User: A methionine side chain on one of the target's helices lies against the helical face of my 93-residue minibinder. The target is an Immunity protein 30 domain-containing protein from Psychrobacter, possibly just one domain of it.

Target sequence: MTHIADKLDKASSLIEISEFSSAFNLLNEIIIDAEANKEEVADAINLKGLIVAMYCPNITEYDEDETGLKYFIKAFDYNPYELGVLFNILSSFDDLDMRQAYTRNNKHMFIRAYEILKNELFDSLDDEMKEQLVNQTNQYHEFKKQLSAKPS

Starting binder: HLNENYMAFGLENFYEYLKERYESVKEQAKGSSEKIQKLMEKAKKLLEEAKKLVEKIEKASPKLKQSLMIAASAVRKKLNRTLYKIKKELKKE

How do the two meet?

Expert: That methionine is the target's M54. The binder lays helix 4 across it and on over a mixed surface, including the target's hydrophobic L50, F87 and L96, polar N88 and acidic D94. All structures and binding effects here are computed predictions, with no experimental measurement behind them. Every edit is to the binder, and each mutant is made from and compared with the incumbent, the best design so far.

User: My colleague thinks M69E binds more poorly than the starting design. Is that true?

Expert: Yes, it is predicted to bind far more poorly. M69, in helix 4, rests against the target's M54, while the glutamate mutant cannot be placed reliably. A charged carboxylate is probably a poor partner for that nonpolar side chain.

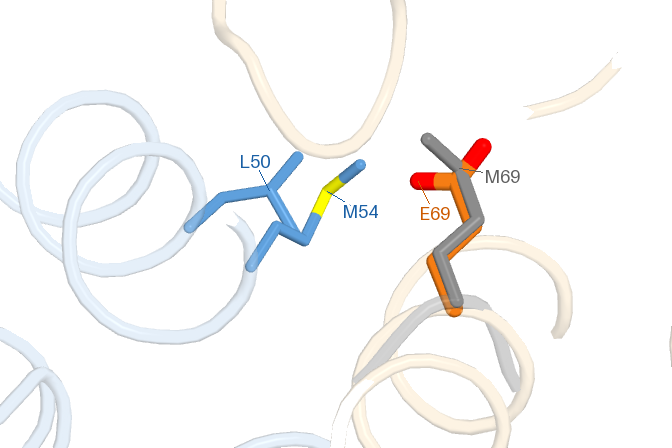
M69E laid onto the earlier pose, with the old side chain gray, the new one orange and the target's L50 and M54 blue. Here and below, any dashes link polar atoms that lie close in one sampled model; the text counts only contacts that most of the models share.

User: Does L64T sacrifice binding strength?

Expert: Yes, predicted strength falls. L64, early in helix 4, nestles among the target's F87, E128, M129 and Q132. Threonine keeps only M129, although the binder's S67 gains a hydrogen bond to the target's Q132. The shorter, branched side chain seems unable to fill leucine's space.

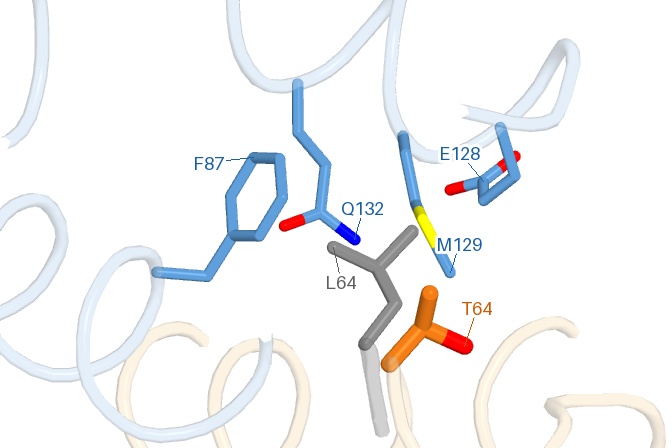
L64T beside the target's F87, E128, M129 and Q132.

User: Explain what H1S, Q66I and S73V together do to binding.

Expert: They severely impair predicted binding, leaving no trustworthy pose. H1, in a loop, has no lasting contact. In helix 4, Q66 hydrogen-bonds to the target's N46 and N88 and leans on L50, while S73 hydrogen-bonds to the backbone of the target's A53 and M54. Isoleucine and valine side chains cannot make such bonds, a plausible cause, though no edit is isolated.

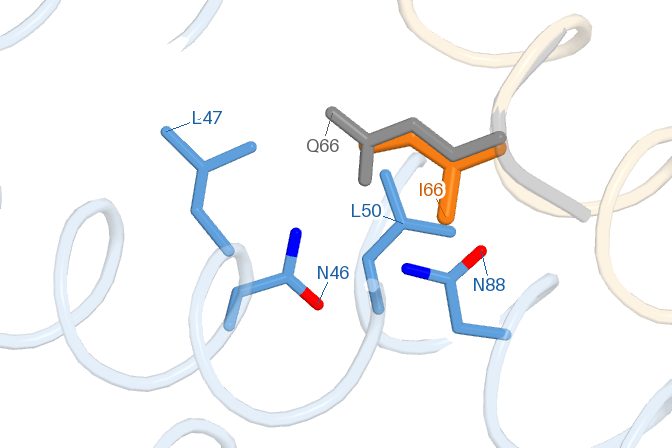
Q66I laid onto the earlier pose, near the target's N46, L47, L50 and N88.

User: Is my colleague right that H1V alone binds less well than the incumbent?

Expert: No, predicted binding is comparable. Neither histidine nor valine at the start of the chain holds on to the target, so the starting design stays.

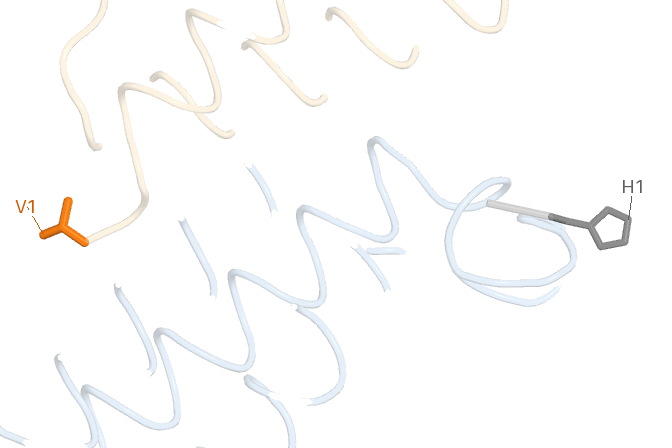
H1V, with no target residue close enough to draw.

User: Do Y6V, F9I and R81Q together cost binding strength?

Expert: No, predicted strength improves, and this mutant becomes the incumbent. In helix 1, Y6 grazes the target's S18, while F9 makes a backbone hydrogen bond to S18 and lies against the target's F20. Neither replacement keeps a steady contact in this model. In helix 4, R81 rests on the target's L96 but sits near its positive R99, and glutamine only brushes both. Relief of charge repulsion may help, but the credit belongs to the set.

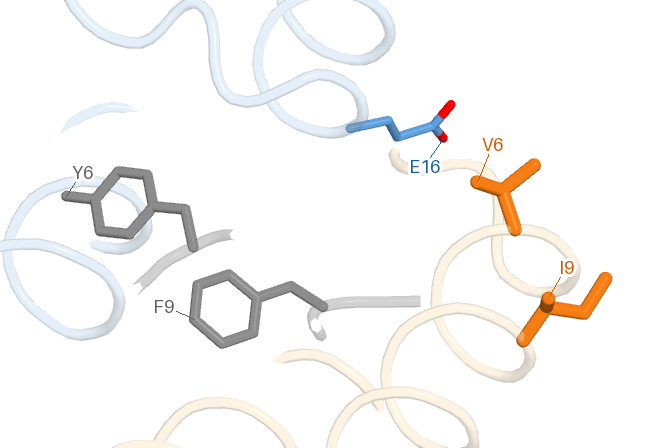
Y6V and F9I near the target's E16, with the old binder laid onto the new pose.

User: What does I70Q do to binding?

Expert: It greatly impairs predicted binding. I70, in the middle of helix 4, fits into a pocket formed by the target's L50, A53, F72, N88 and S91. With glutamine, no dependable pose emerges. Burying a polar amide in this largely hydrophobic pocket is likely too costly.

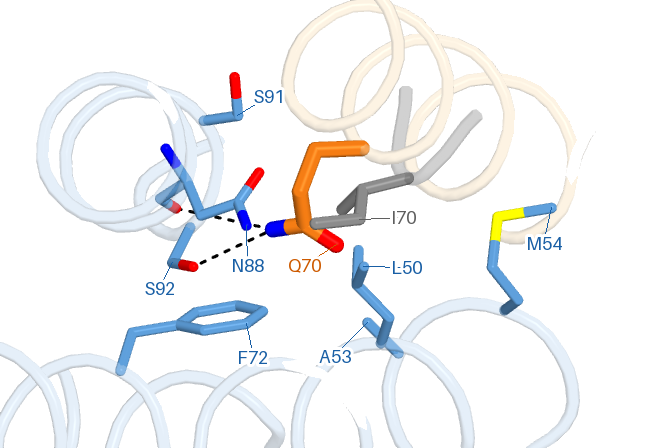
I70Q among the target's L50, A53, F72, N88 and S91.

User: My colleague expects L64I, S67I and K78T together to weaken binding. Do you agree?

Expert: Yes, the prediction is far worse, and the binder's placement becomes uncertain. L64 fills its patch by the target's F87. S67 sits against F87 too, with backbone hydrogen bonds to the target's N88 and S91. K78 forms salt bridges with the target's D94 and D95. Crowding at 67 and lost charge at 78 could both matter, and all the replacements branch at the beta carbon, which helices tend to disfavor.

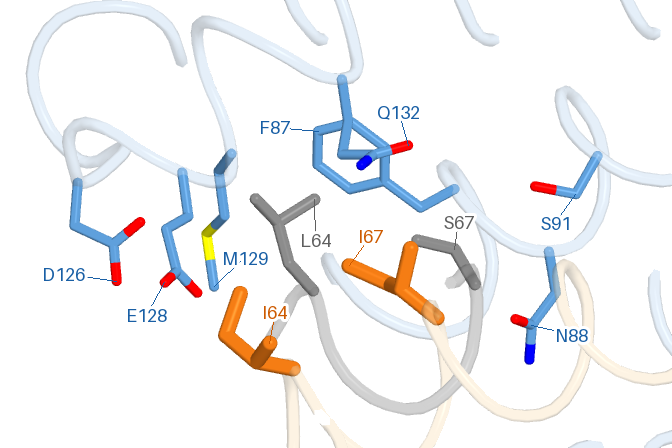
S67I and L64I near the target's F87, N88, S91, M129 and Q132.

User: Does Q66N give up binding strength?

Expert: Yes, a great deal of predicted strength, and the pose is no longer reliable. Asparagine keeps the amide but is a carbon shorter. Glutamine's reach is probably what lets it bond to both the target's N46 and N88 while lying along L50.

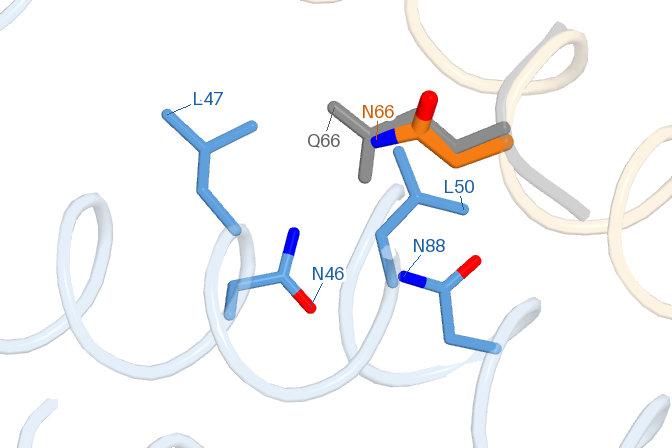
Q66N beside the target's N46, L47, L50 and N88.

User: Explain how K59Y affects binding.

Expert: It leaves predicted binding essentially unchanged, and the incumbent stays. K59, in helix 3, only skims the target's E128, and tyrosine finds no regular partner, so there seems little to lose.

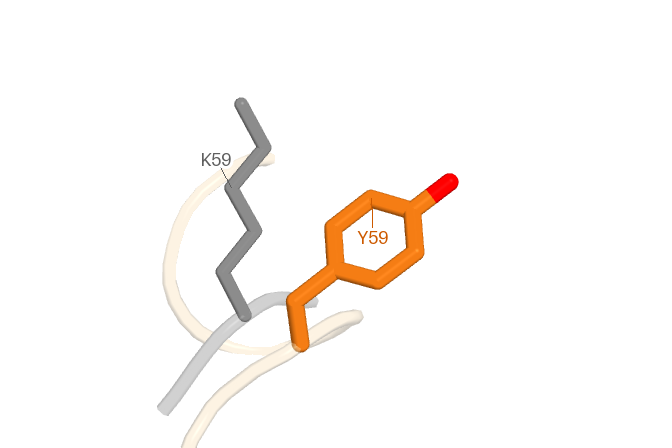
K59Y, with no target residue within drawing range.

User: Is it true, as my colleague thinks, that A74R binds more poorly than the incumbent?

Expert: No, it is predicted to bind more strongly, and becomes the incumbent. A74, in helix 4, touches only the target's D94. Arginine extends along the target's D94, L96 and D97, forms a salt bridge with D97 and hydrogen-bonds to the backbone of A53. A long, positive side chain appears to suit this acidic stretch.

The pose also shifts. The binder's S61 gains a hydrogen bond to the target's D126, while the binder's S73 and R76 lose theirs to the target's M54 backbone, and its K63 leaves the target's M129.

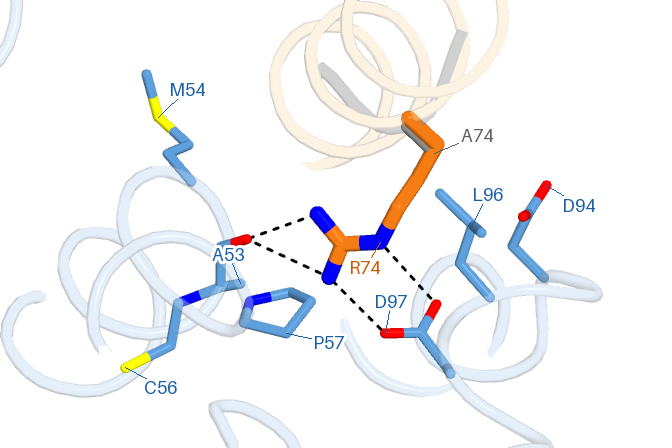
A74R with the target's A53, D94, L96 and D97.

User: Does S67H sacrifice binding strength?

Expert: Yes, predicted strength drops sharply. Like serine, histidine touches the target's F87 and keeps a backbone hydrogen bond to N88. It trades the bond to the target's S91 for simple contact, and adds bonds to Q132 and the F87 backbone. The binder's K78 also gains a salt bridge to the target's D95. These contacts do not explain the loss, though the ring may be too bulky where the helices lie close.

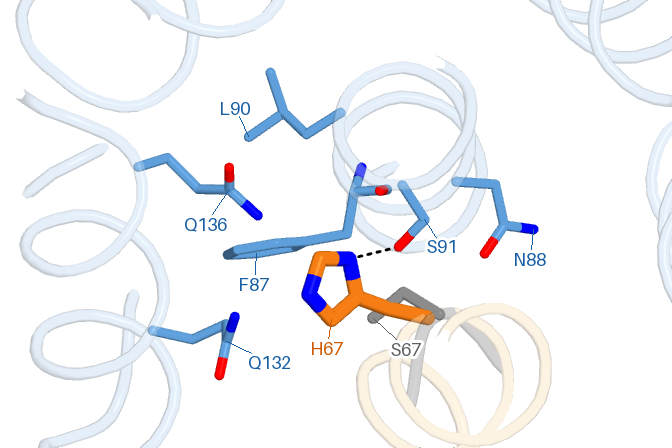
S67H near the target's F87, N88, S91 and Q132.

User: What does L64I do by itself?

Expert: It impairs predicted binding. Isoleucine keeps the target's F87, E128 and M129 but misses Q132, and the binder's S61 loses its bond to the target's D126. As with threonine, branching near the backbone may fit less well, suggesting that shape matters as well as hydrophobicity.

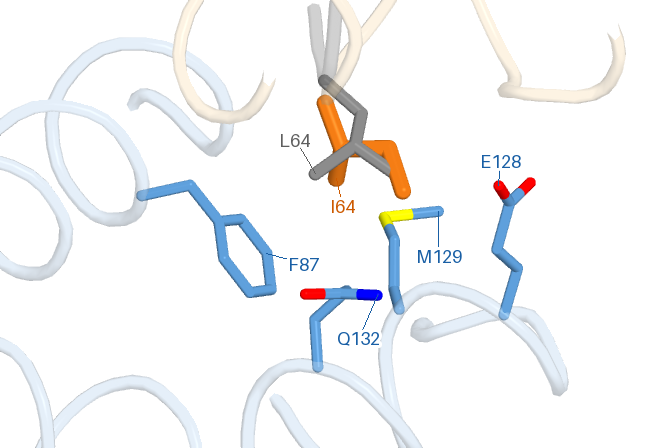
L64I beside the target's F87, E128, M129 and Q132.

User: My colleague suspects that L2I, L64A and I70R together bind worse than the incumbent. What is your view?

Expert: Your colleague is right: predicted binding is far poorer, with no credible pose. L2, in helix 1, merely brushes the target's Y55. The likelier causes are alanine vacating the patch by the target's F87 and M129, and arginine bringing charge to the pocket by its L50 and F72, but their shares cannot be separated.

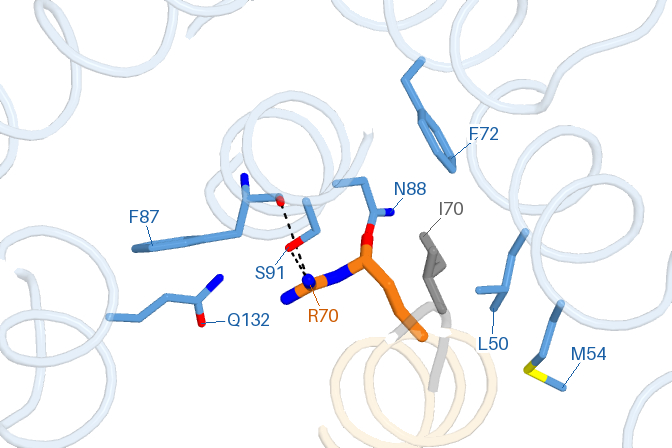
I70R near the target's L50, F72, N88 and S91.

User: Is strength lost with V6Y, L47F and R74A?

Expert: Yes, much of the predicted strength. In the incumbent, V6 makes a backbone hydrogen bond to the target's S18, which tyrosine lacks. The binder's position 47, in helix 3, stays out of steady contact either way. Alanine at 74 keeps only the target's D94, and the binder's S61 lets go of the target's D126. Regained contacts with the target's M54, D95 and M129 do not compensate. Undoing A74R probably contributes, but the other edits may too.

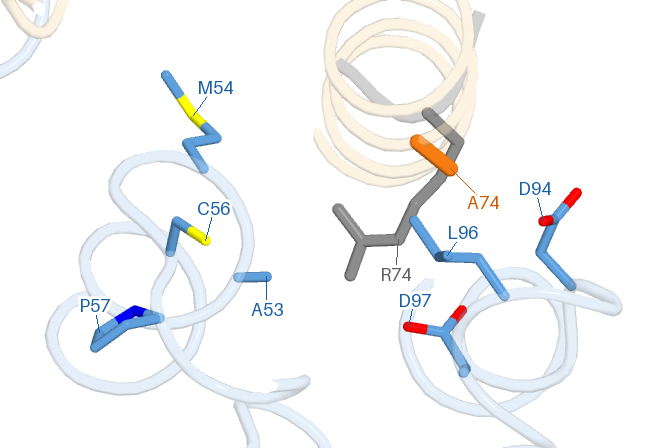
R74A with the target's A53, D94, L96 and D97.

User: Explain the combined effect of Q66H, I70F and R74E.

Expert: They badly impair predicted binding, and no pose can be trusted. Histidine may not reproduce glutamine's bonds to the target's N46 and N88, phenylalanine may overfill the pocket by its F72, and glutamate brings negative charge toward its D94 and D97. Any of these could be responsible.

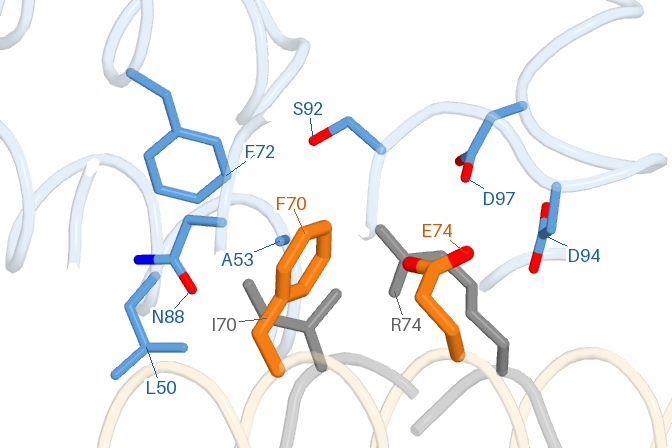
I70F and R74E near the target's L50, F72, D94 and D97.

User: Would Q66Y, S67Y and R74Y together bind more poorly, as my colleague believes?

Expert: Yes, far more poorly in the prediction, which settles on no convincing pose. Large rings replace the amide bonded to the target's N46 and N88, the small serine against its F87, and the charge paired with its D97. Crowding and lost polar bonds are both plausible.

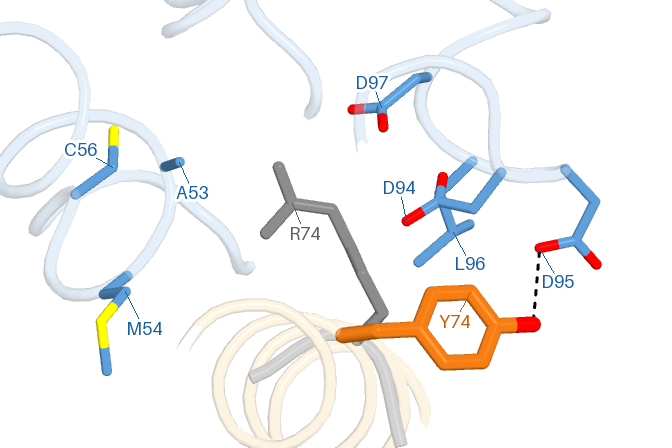
R74Y near the target's A53, D94, L96 and D97.

User: Do Q66L, M69K and R74M sacrifice binding strength?

Expert: Yes, the predicted loss is large and the pose doubtful. Leucine cannot bond to the target's asparagines, lysine puts a charge by its M54, and methionine cannot form a salt bridge with its D97. Each looks mismatched, though none is isolated here.

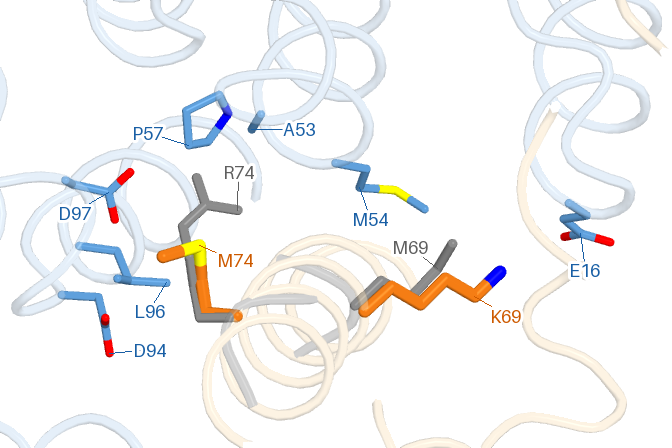
R74M and M69K laid onto the earlier pose, near the target's M54, D94, L96 and D97.

User: What does I9M do to binding?

Expert: It leaves predicted binding about the same, so the incumbent stays. I9 only grazes the target's S18, and methionine makes no lasting contact. The pose shifts, but this helix 1 position seems peripheral.

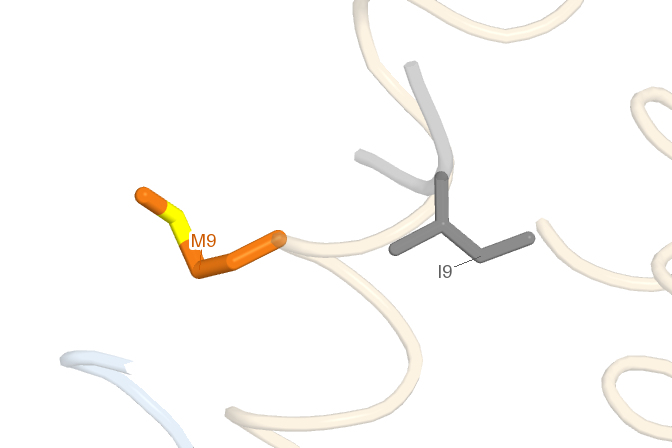
I9M, with no target residue near enough to show.

User: Which design is best overall?

Expert: The one carrying Y6V, F9I, R81Q and A74R. It is predicted to bind far better than the start, with a confidently modelled interface.

Final binder: HLNENVMAIGLENFYEYLKERYESVKEQAKGSSEKIQKLMEKAKKLLEEAKKLVEKIEKASPKLKQSLMIAASRVRKKLNQTLYKIKKELKKE

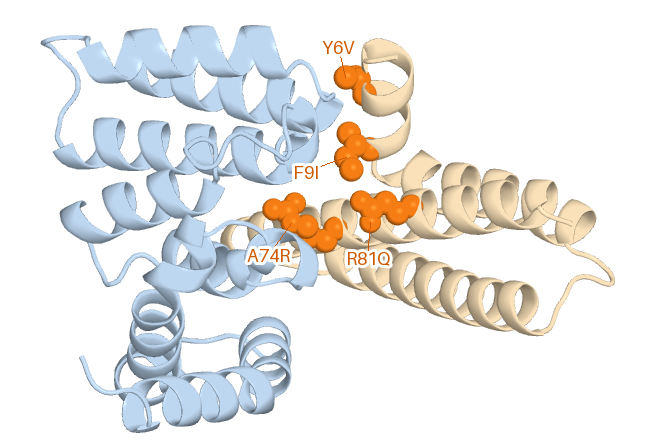
The final complex, with the target pale blue, the binder pale orange and the side chains that differ from the start as orange spheres.

User: What does this target want from a binder?

Expert: The predictions favor an interface carried by helix 4, with hydrophobic side chains of the right shape: leucine at 64 by the target's F87 and M129, methionine at 69 against its M54, and isoleucine at 70 in the pocket by its L50 and F72. They favor glutamine at 66, long enough to reach the target's N46 and N88, a small serine at 67, and arginine at 74 toward its D97. The binder's K63 and K78 pair with the target's E82 and D94, though neither is tested alone. Neutral glutamine at 81, near the target's R99, is supported only as part of a set.

They disfavor negative charge at 69, polar side chains at 70, beta branching at 64, shortening at 66 and bulk at 67. Binder positions 1, 9 and 59 tolerate the substitutions tried, with no predicted gain from any alone.